# An antibody Fv against a DUF3717 domain-containing protein

Target, a DUF3717 domain-containing protein from Chromobacteriaceae: MERITIQELQRAIGRCIHAEQKEPYRLPADASKMANVFGQMIYYQVDSWPVDDMKASEVEAFLRWKH

Starting antibody Fv: VH: EVQLVESGGGLVRPGRSLRLSCTVSGFTLGIYQISWVRQAPGKGLEWISFINIGKYDATKEYAASVKGRFTISRDDSKNIAYLQMNSLKTEDTAVYYCTRFNYGLGDYFTLGPMDVWGQGTTVTVSS VL: DIQMTQSPSSLSASVGDRVTITCRTSQDIVLFLAWYQQKPGKAPKLLIFDATKLQTGVPSRFSGSGSGTVFTLTISSLQPEDFAAYYCQQLYETPYTFGQGTRLEIK

Computed backbone of the complex, before any changes:
Amino acid sequence: MERITIQELQRAIGRCIHAEQKEPYRLPADASKMANVFGQMIYYQVDSWPVDDMKASEVEAFLRWKH
Amino acid sequence: EVQLVESGGGLVRPGRSLRLSCTVSGFTLGIYQISWVRQAPGKGLEWISFINIGKYDATKEYAASVKGRFTISRDDSKNIAYLQMNSLKTEDTAVYYCTRFNYGLGDYFTLGPMDVWGQGTTVTVSS
Amino acid sequence: DIQMTQSPSSLSASVGDRVTITCRTSQDIVLFLAWYQQKPGKAPKLLIFDATKLQTGVPSRFSGSGSGTVFTLTISSLQPEDFAAYYCQQLYETPYTFGQGTRLEIK
């Protein structure tokens, strides 16, 4: 996996929120890490992001929730 | 304040082409995904096309019913999205809506429901 | 493609009734489901997103529930303005398919 798409990231975030969110408006830790990458994609107006440009903790969070 | 307005509908014969426009106001188009959804007379809603965000080569997706005949595009500098409809068939007769996906960067993190819809423009394809 | 099946296809009810509309999906879509209301001659209006979250300005008598493959829209006390068509839509993957719709009529 060389790049992740914005749709893949959104789905992973959604899975994490569905499984772990305990209170409204408070993101689980993994969702928060992935949300940082999502915010950068929106800022730069791109629909995919290089894995090499992600922090290790962000990659690990995505890998835990990509499926 | 946030608004989408479709235009370019009309009556055409089969095999002809039409270009629909979706003009947006009250928001910056460039950071939103756009879809076209149609509704044949007396029928339900059918998603037909989607264009992603992207400065250069935004990805596009199509329903099988229109793939190869319709092309979605966007001009973010003008705040307009388009649907080029070629080789029109009678089964393409419908009201065509453009819609915005809201990514929900505020309090919600979501894929973006279709939160704003235009009023629709009617396309009638008839011999 | 993900098939979306709504039930019932049509429903008659009285003002004040509790109404439930079900949407079943051909595969797990987690929570990526929206509900829309459409009145004759008008564009659809978003009611519920992410299966359970109420869109701003939508009355609290509307609620959504479910996850995975079965989702419901509930109207707790039907009002005259609620007689309309209702559609579910999955937003998990393209094509972002809709259910066939449910027509809610006054009894």

The target site includes a largely polar helical stretch carrying Gln7, Gln10, Arg11, Gly14, Arg15 and His18. Ile6, Ile13, Leu27, Ala35, Phe38 and Ile42 offer hydrophobic surface, and Gln45, Val46 and Asp47 lie in a loop.

All structures and effects here come from computation, not from experiment. Residues are numbered sequentially along each chain, not by an antibody scheme. Each candidate is made from the parent sequence, the best design up to that point.

## Light-chain F32T

Light-chain Phe32, in CDR-L1, rests against target Arg11 and Gly14. What is the expected effect of F32T on binding?

Result: It is expected to diminish binding. No reliable bound arrangement emerges. Threonine is probably too small to cover the helix surface that Gly14 leaves exposed.

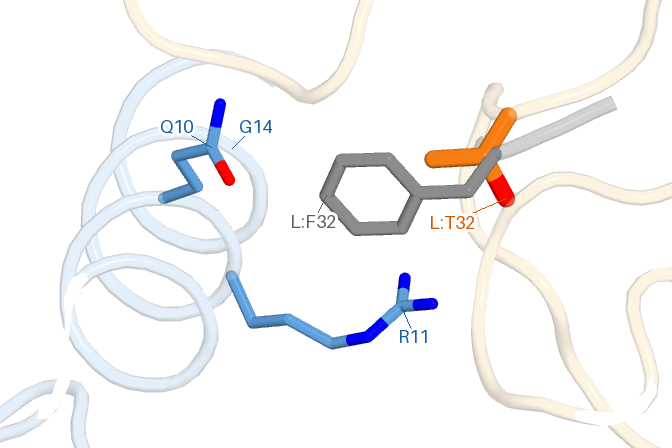
Light-chain F32T, with the old side chain in gray, the new one in orange, and target Gln10, Arg11 and Gly14 in blue. Here and below, any dashes link polar atoms that lie close in one sampled model; some don't hold up in repeat predictions, and the text doesn't count them.

## Heavy-chain L111S

Heavy-chain Leu111, in CDR-H3, lies against target Gln10. Would L111S give a better predicted binder?

Result: No, a worse one. The antibody cannot be placed with confidence, so the reason is tentative: a small, polar serine may leave leucine's space unfilled.

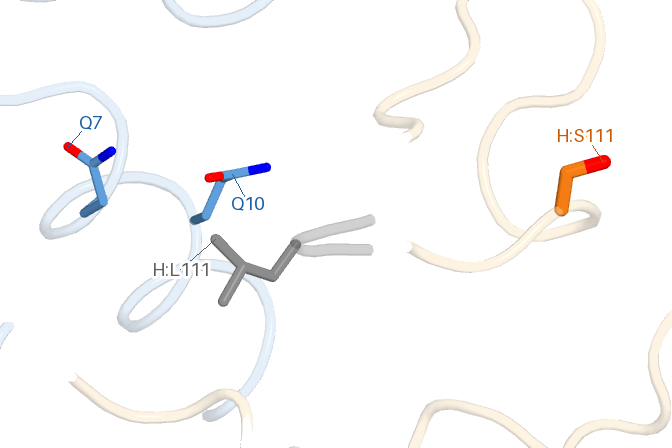
Heavy-chain L111S, overlaid on the earlier design's pose, with target Gln7 and Gln10.

## Heavy-chain F109G

Heavy-chain Phe109, in CDR-H3, sits among target Ile13, Ala35 and Phe38. Is the F109G candidate predicted to be a stronger or weaker binder than the parent sequence?

Result: Weaker. Its position on the target is uncertain. Glycine offers this hydrophobic patch no side chain and may also loosen the loop.

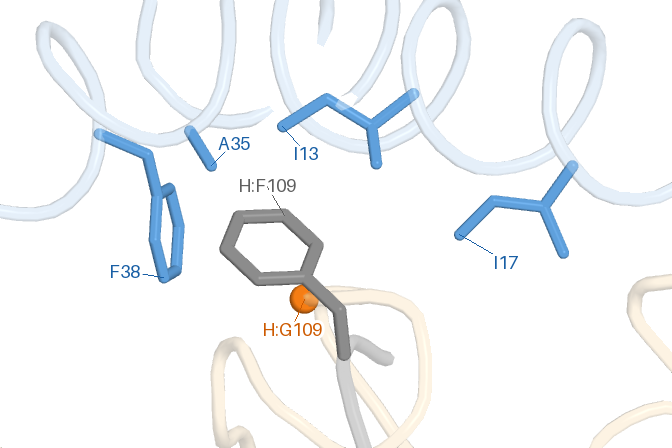
Heavy-chain F109G with target Ile13, Ile17, Ala35 and Phe38.

## Light-chain L31G

Light-chain Leu31, in CDR-L1, leans on target His18. Is L31G expected to improve, impair or maintain binding?

Result: It likely maintains binding, and the parent sequence stays. Glycine makes no lasting target contact, suggesting that this design depends little on the leucine.

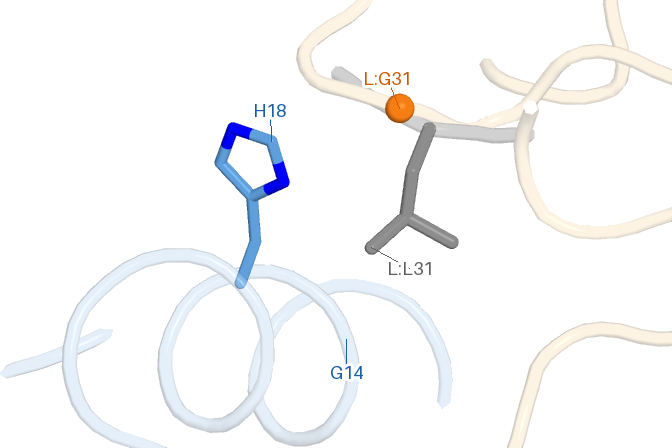
Light-chain L31G with target Gly14 and His18.

## Heavy-chain F101K and light-chain E93D

Heavy-chain Phe101, in CDR-H3, has no consistent target contact, and light-chain Glu93, in CDR-L3, only grazes target Arg11. True or false: F101K with E93D weakens predicted binding.

Result: False, predicted binding strengthens, and both replacements are carried forward. Asp93 lies against Arg11 and forms a salt bridge, while Lys101 brushes target Gln10. Heavy-chain Leu111 shifts its packing from Gln10 to target Gly14, light-chain Phe32 gains Gln10, and heavy-chain Asp107 loses target Tyr25. The shorter acid may meet the arginine more neatly, but neither replacement can be credited alone.

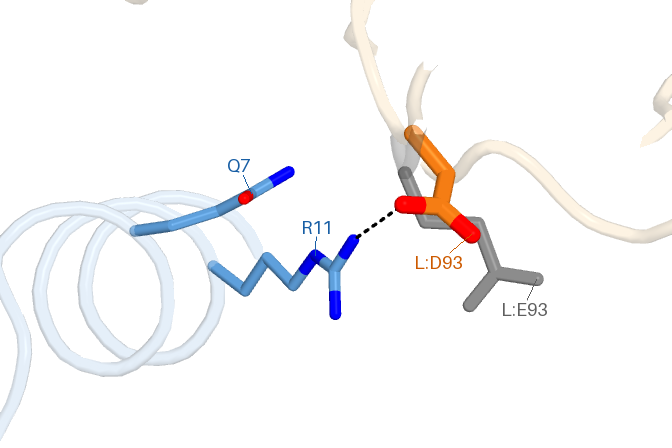
Light-chain E93D with target Gln7 and Arg11.

## Heavy-chain L111I

Heavy-chain Leu111 now covers target Gly14, and its backbone hydrogen-bonds to target Gln10. How is L111I expected to affect binding?

Result: It is expected to diminish binding. Isoleucine rests on Gln10 but keeps neither of those interactions. Packing is also lost elsewhere, including that of light-chain Asp93 on target Arg11. Branching next to the backbone probably fits less well here.

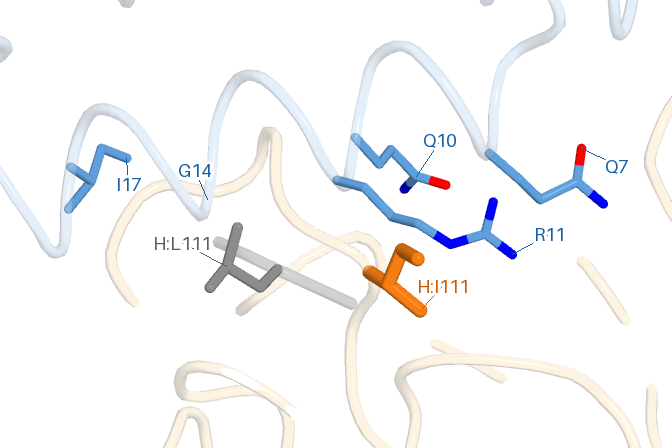
Heavy-chain L111I with target Gln7, Gln10, Arg11, Gly14 and Ile17.

## Heavy-chain I31L and L111I

Heavy-chain Ile31, in CDR-H1, touches target Ile42 and Gln45, while Leu111 engages target Gln10 and Gly14. Would ordering I31L with L111I give a better predicted binder?

Result: No, a worse one. Leu31 keeps only Gln45. Ile111 retains the backbone hydrogen bond but trades Gly14 for packing against Gln10. Since L111I is unfavorable alone, the effect of I31L is unresolved.

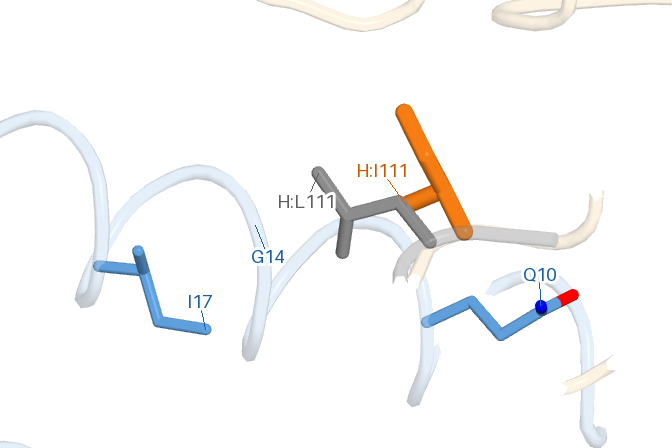
Heavy-chain L111I with target Gln10, Gly14 and Ile17.

## Heavy-chain F109V

Heavy-chain Phe109 now contacts target Ile13, Leu27, Ala35 and Phe38. Is modelled binding stronger or weaker with F109V?

Result: Neither, it is about on par, and the parent sequence stays. Valine only skims Ile13 and Ala35. Given the earlier glycine result, a modest hydrophobic side chain may be enough.

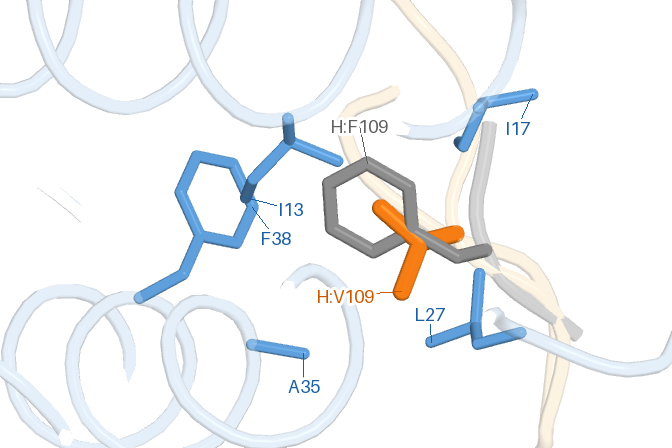
Heavy-chain F109V with target Ile13, Ile17, Leu27, Ala35 and Phe38.

## Heavy-chain N52S

Heavy-chain Asn52, in CDR-H2, sits against target Asp47. Estimate whether N52S improves, impairs or maintains binding.

Result: It is predicted to improve binding and joins the parent sequence. Serine hydrogen-bonds to Asp47, plausibly because its shorter side chain puts a hydroxyl at a suitable distance from the acid.

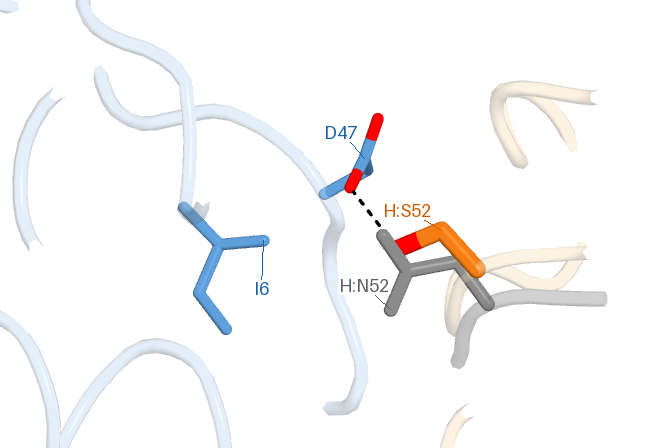
Heavy-chain N52S with target Ile6 and Asp47.

## Heavy-chain L105V

Heavy-chain Leu105, in CDR-H3, touches target Phe38 and Ile42. True or false: L105V makes a weaker predicted binder.

Result: False, predicted binding barely shifts, and leucine stays. Valine holds no persistent target contact, so this packing appears dispensable.

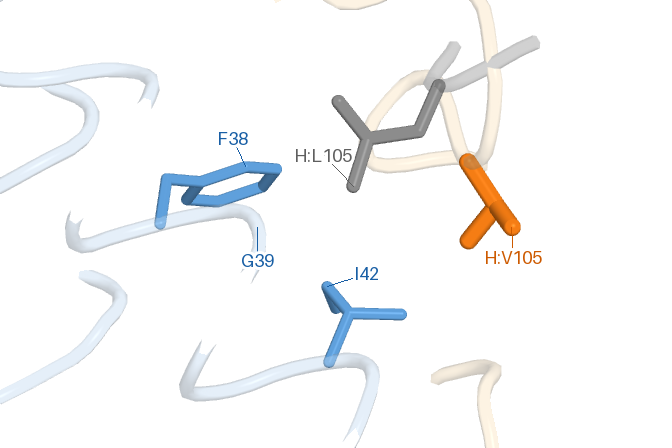
Heavy-chain L105V with target Phe38, Gly39 and Ile42.

## Heavy-chain Y103M

Heavy-chain Tyr103, in CDR-H3, meets target Gln10, Phe38 and Ile42. What effect on binding is expected from Y103M?

Result: It is expected to enhance binding and is carried forward. Methionine keeps only Ile42, so the contacts do not explain the gain. A flexible, nonpolar side chain may fit more easily than the rigid ring.

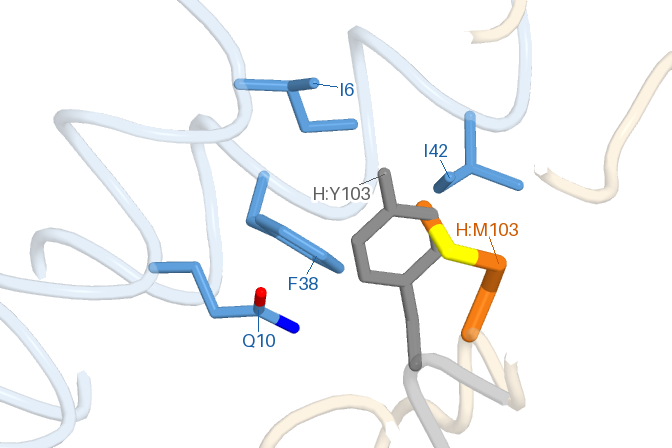
Heavy-chain Y103M with target Ile6, Gln10, Phe38 and Ile42.

## Heavy-chain P113G

Heavy-chain Pro113, in CDR-H3, makes no sustained contact with the target. Would P113G give a better predicted binder?

Result: Yes, and it enters the parent sequence. Glycine makes no sustained contact either, but heavy-chain Phe109 picks up target Ala35, and the backbone of heavy-chain Thr110 hydrogen-bonds to target Gln10. Removing proline's constraint probably lets the loop settle against the target.

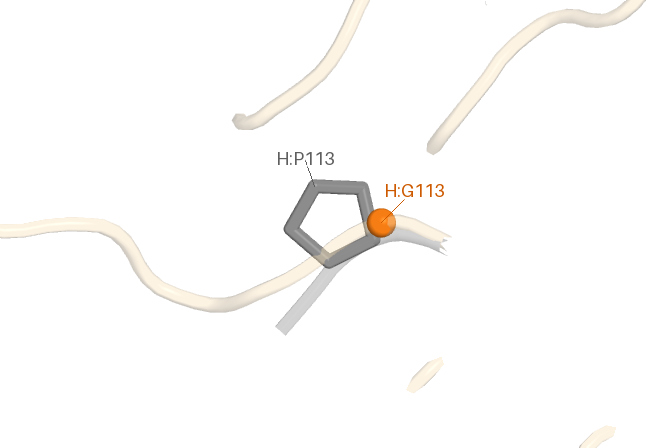
Heavy-chain P113G, with no target residue near enough to be drawn.

## Light-chain L31D

Light-chain Leu31 still leans on target His18. Is the L31D candidate predicted to bind more strongly or more weakly than the parent sequence?

Result: More weakly. Aspartate touches His18 and adds a hydrogen bond to it, but heavy-chain Lys101 and Thr110 lose theirs to target Gln10. The local gain may come at the cost of CDR-H3's fit.

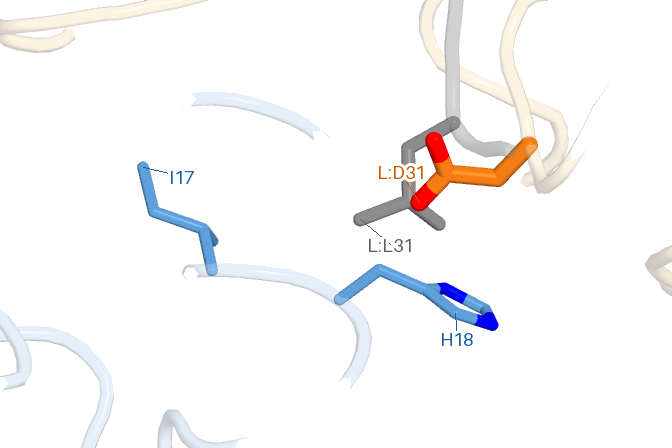
Light-chain L31D with target Ile17 and His18.

## Heavy-chain L111P and light-chain L31G

Heavy-chain Leu111 covers target Gly14, and light-chain Leu31 contacts target His18. Is L111P with L31G expected to improve, impair or maintain binding?

Result: The pair likely impairs it. Pro111 merely grazes target Gln10, and Gly31 scarcely reaches His18. Losing both leucines' packing is a plausible cause, though this candidate cannot separate their effects.

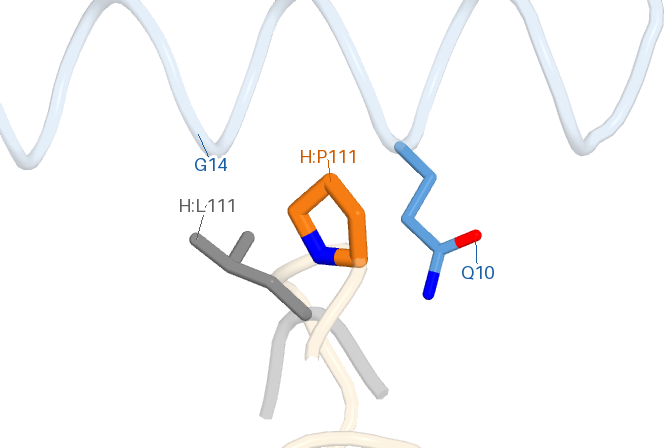
Heavy-chain L111P with target Gln10 and Gly14.

## Light-chain F32Y

Light-chain Phe32 lies across target Gln10, Arg11 and Gly14. True or false: F32Y weakens predicted binding.

Result: True, it is predicted to become far weaker. Tyrosine hydrogen-bonds to the backbone of those residues but loses the packing on Arg11. The site may have little room for a hydroxyl, which is also costly to bury against a helix whose backbone is already hydrogen-bonded.

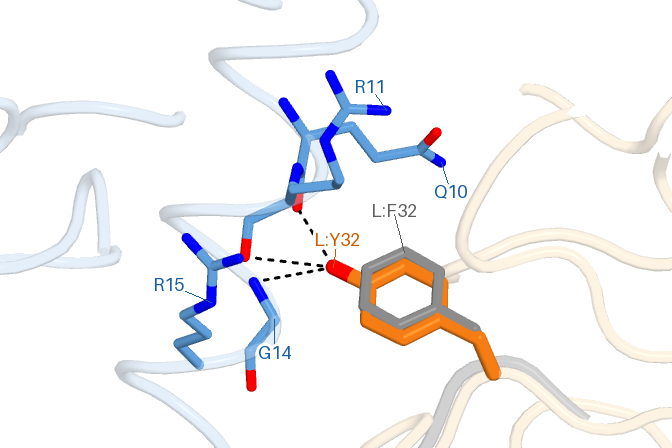
Light-chain F32Y with target Gln10, Arg11, Gly14 and Arg15.

## Light-chain L31G, revisited

Light-chain Leu31 touches target His18, as it does in the starting design. What is the expected effect of L31G in the present parent sequence?

Result: It is expected to diminish binding. Glycine has no stable target contact, and heavy-chain Phe109 loses target Leu27 and Ala35. The leucine may now help to orient the whole Fv, so a replacement that is neutral in one design can be costly in another.

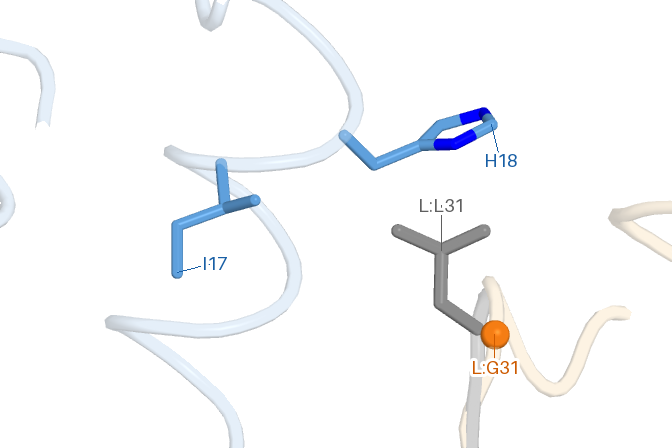
Light-chain L31G with target Ile17 and His18.

## Heavy-chain F109I

Heavy-chain Phe109 nestles among target Ile13, Leu27, Ala35 and Phe38. Would ordering F109I give a better predicted binder?

Result: No, an equivalent one, so phenylalanine stays. Isoleucine keeps only Ala35. As with valine, hydrophobic character seems to suffice without a ring.

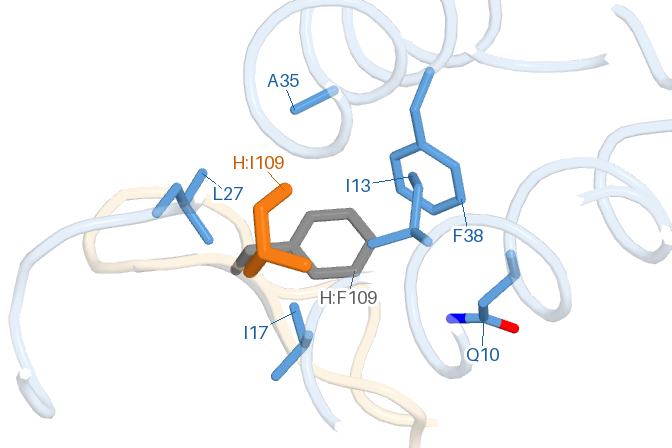
Heavy-chain F109I with target Gln10, Ile13, Ile17, Leu27, Ala35 and Phe38.

## Light-chain L31F

Light-chain Leu31 rests on target His18. Is the L31F candidate a stronger or weaker predicted binder than the parent sequence?

Result: Far weaker. The ring reaches target Gly14 as well as His18, but heavy-chain Ile53 loses target Ile42, and heavy-chain Lys101 and Thr110 lose their hydrogen bonds to target Gln10. The added bulk may lever the heavy chain out of position.

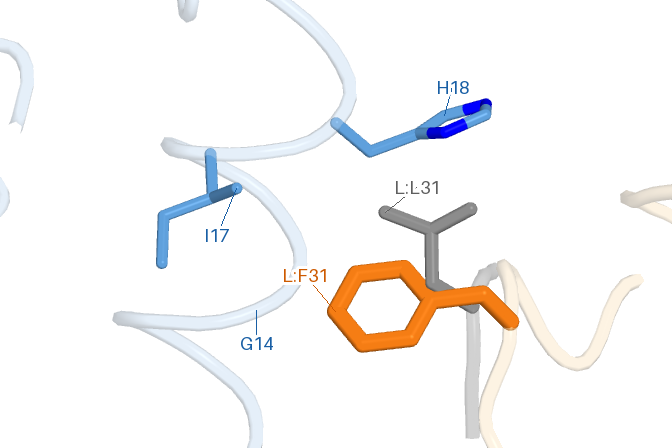
Light-chain L31F with target Gly14, Ile17 and His18.

## The final design

The best design overall is the P113G candidate, which carries heavy-chain N52S, F101K, Y103M and P113G with light-chain E93D. It is predicted to bind far better than the starting Fv, and its interface is modelled with confidence.

Final sequence: VH: EVQLVESGGGLVRPGRSLRLSCTVSGFTLGIYQISWVRQAPGKGLEWISFISIGKYDATKEYAASVKGRFTISRDDSKNIAYLQMNSLKTEDTAVYYCTRKNMGLGDYFTLGGMDVWGQGTTVTVSS VL: DIQMTQSPSSLSASVGDRVTITCRTSQDIVLFLAWYQQKPGKAPKLLIFDATKLQTGVPSRFSGSGSGTVFTLTISSLQPEDFAAYYCQQLYDTPYTFGQGTRLEIK

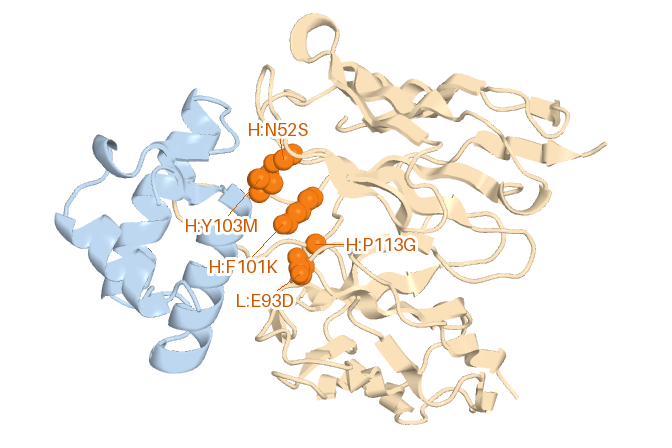
The whole final complex, with the target in pale blue, the binder in pale orange and the side chains that differ from the start as orange spheres.

## What this target wants from a binder

Around target Gly14 and His18, the predictions favor closely fitted nonpolar side chains: light-chain Leu31 and Phe32, and heavy-chain Leu111. The hydrophobic patch is more forgiving. Heavy-chain position 109 accepts phenylalanine, valine or isoleucine, and beside target Ile42, methionine is preferred to tyrosine at heavy-chain 103. Heavy-chain Ile31 and Ile53 add packing on target Ile42 and Gln45.

For the target's polar residues, the predictions favor well-placed partners. Heavy-chain Ser52 and Thr59 hydrogen-bond to Asp47, light-chain Tyr92 and Asp93 engage Arg11, and heavy-chain Lys101 and the Thr110 backbone meet Gln10. Lys101 and Asp93 are supported only as a pair, and glycine at heavy-chain 113 appears to help indirectly.

The predictions disfavor threonine or tyrosine at light-chain 32, serine or isoleucine at heavy-chain 111, and glycine at heavy-chain 109. In the improved design, they also disfavor glycine, aspartate and especially phenylalanine at light-chain 31. Overall, they favor preserving the fit of the whole interface over adding a local hydrogen bond or contact that disturbs it.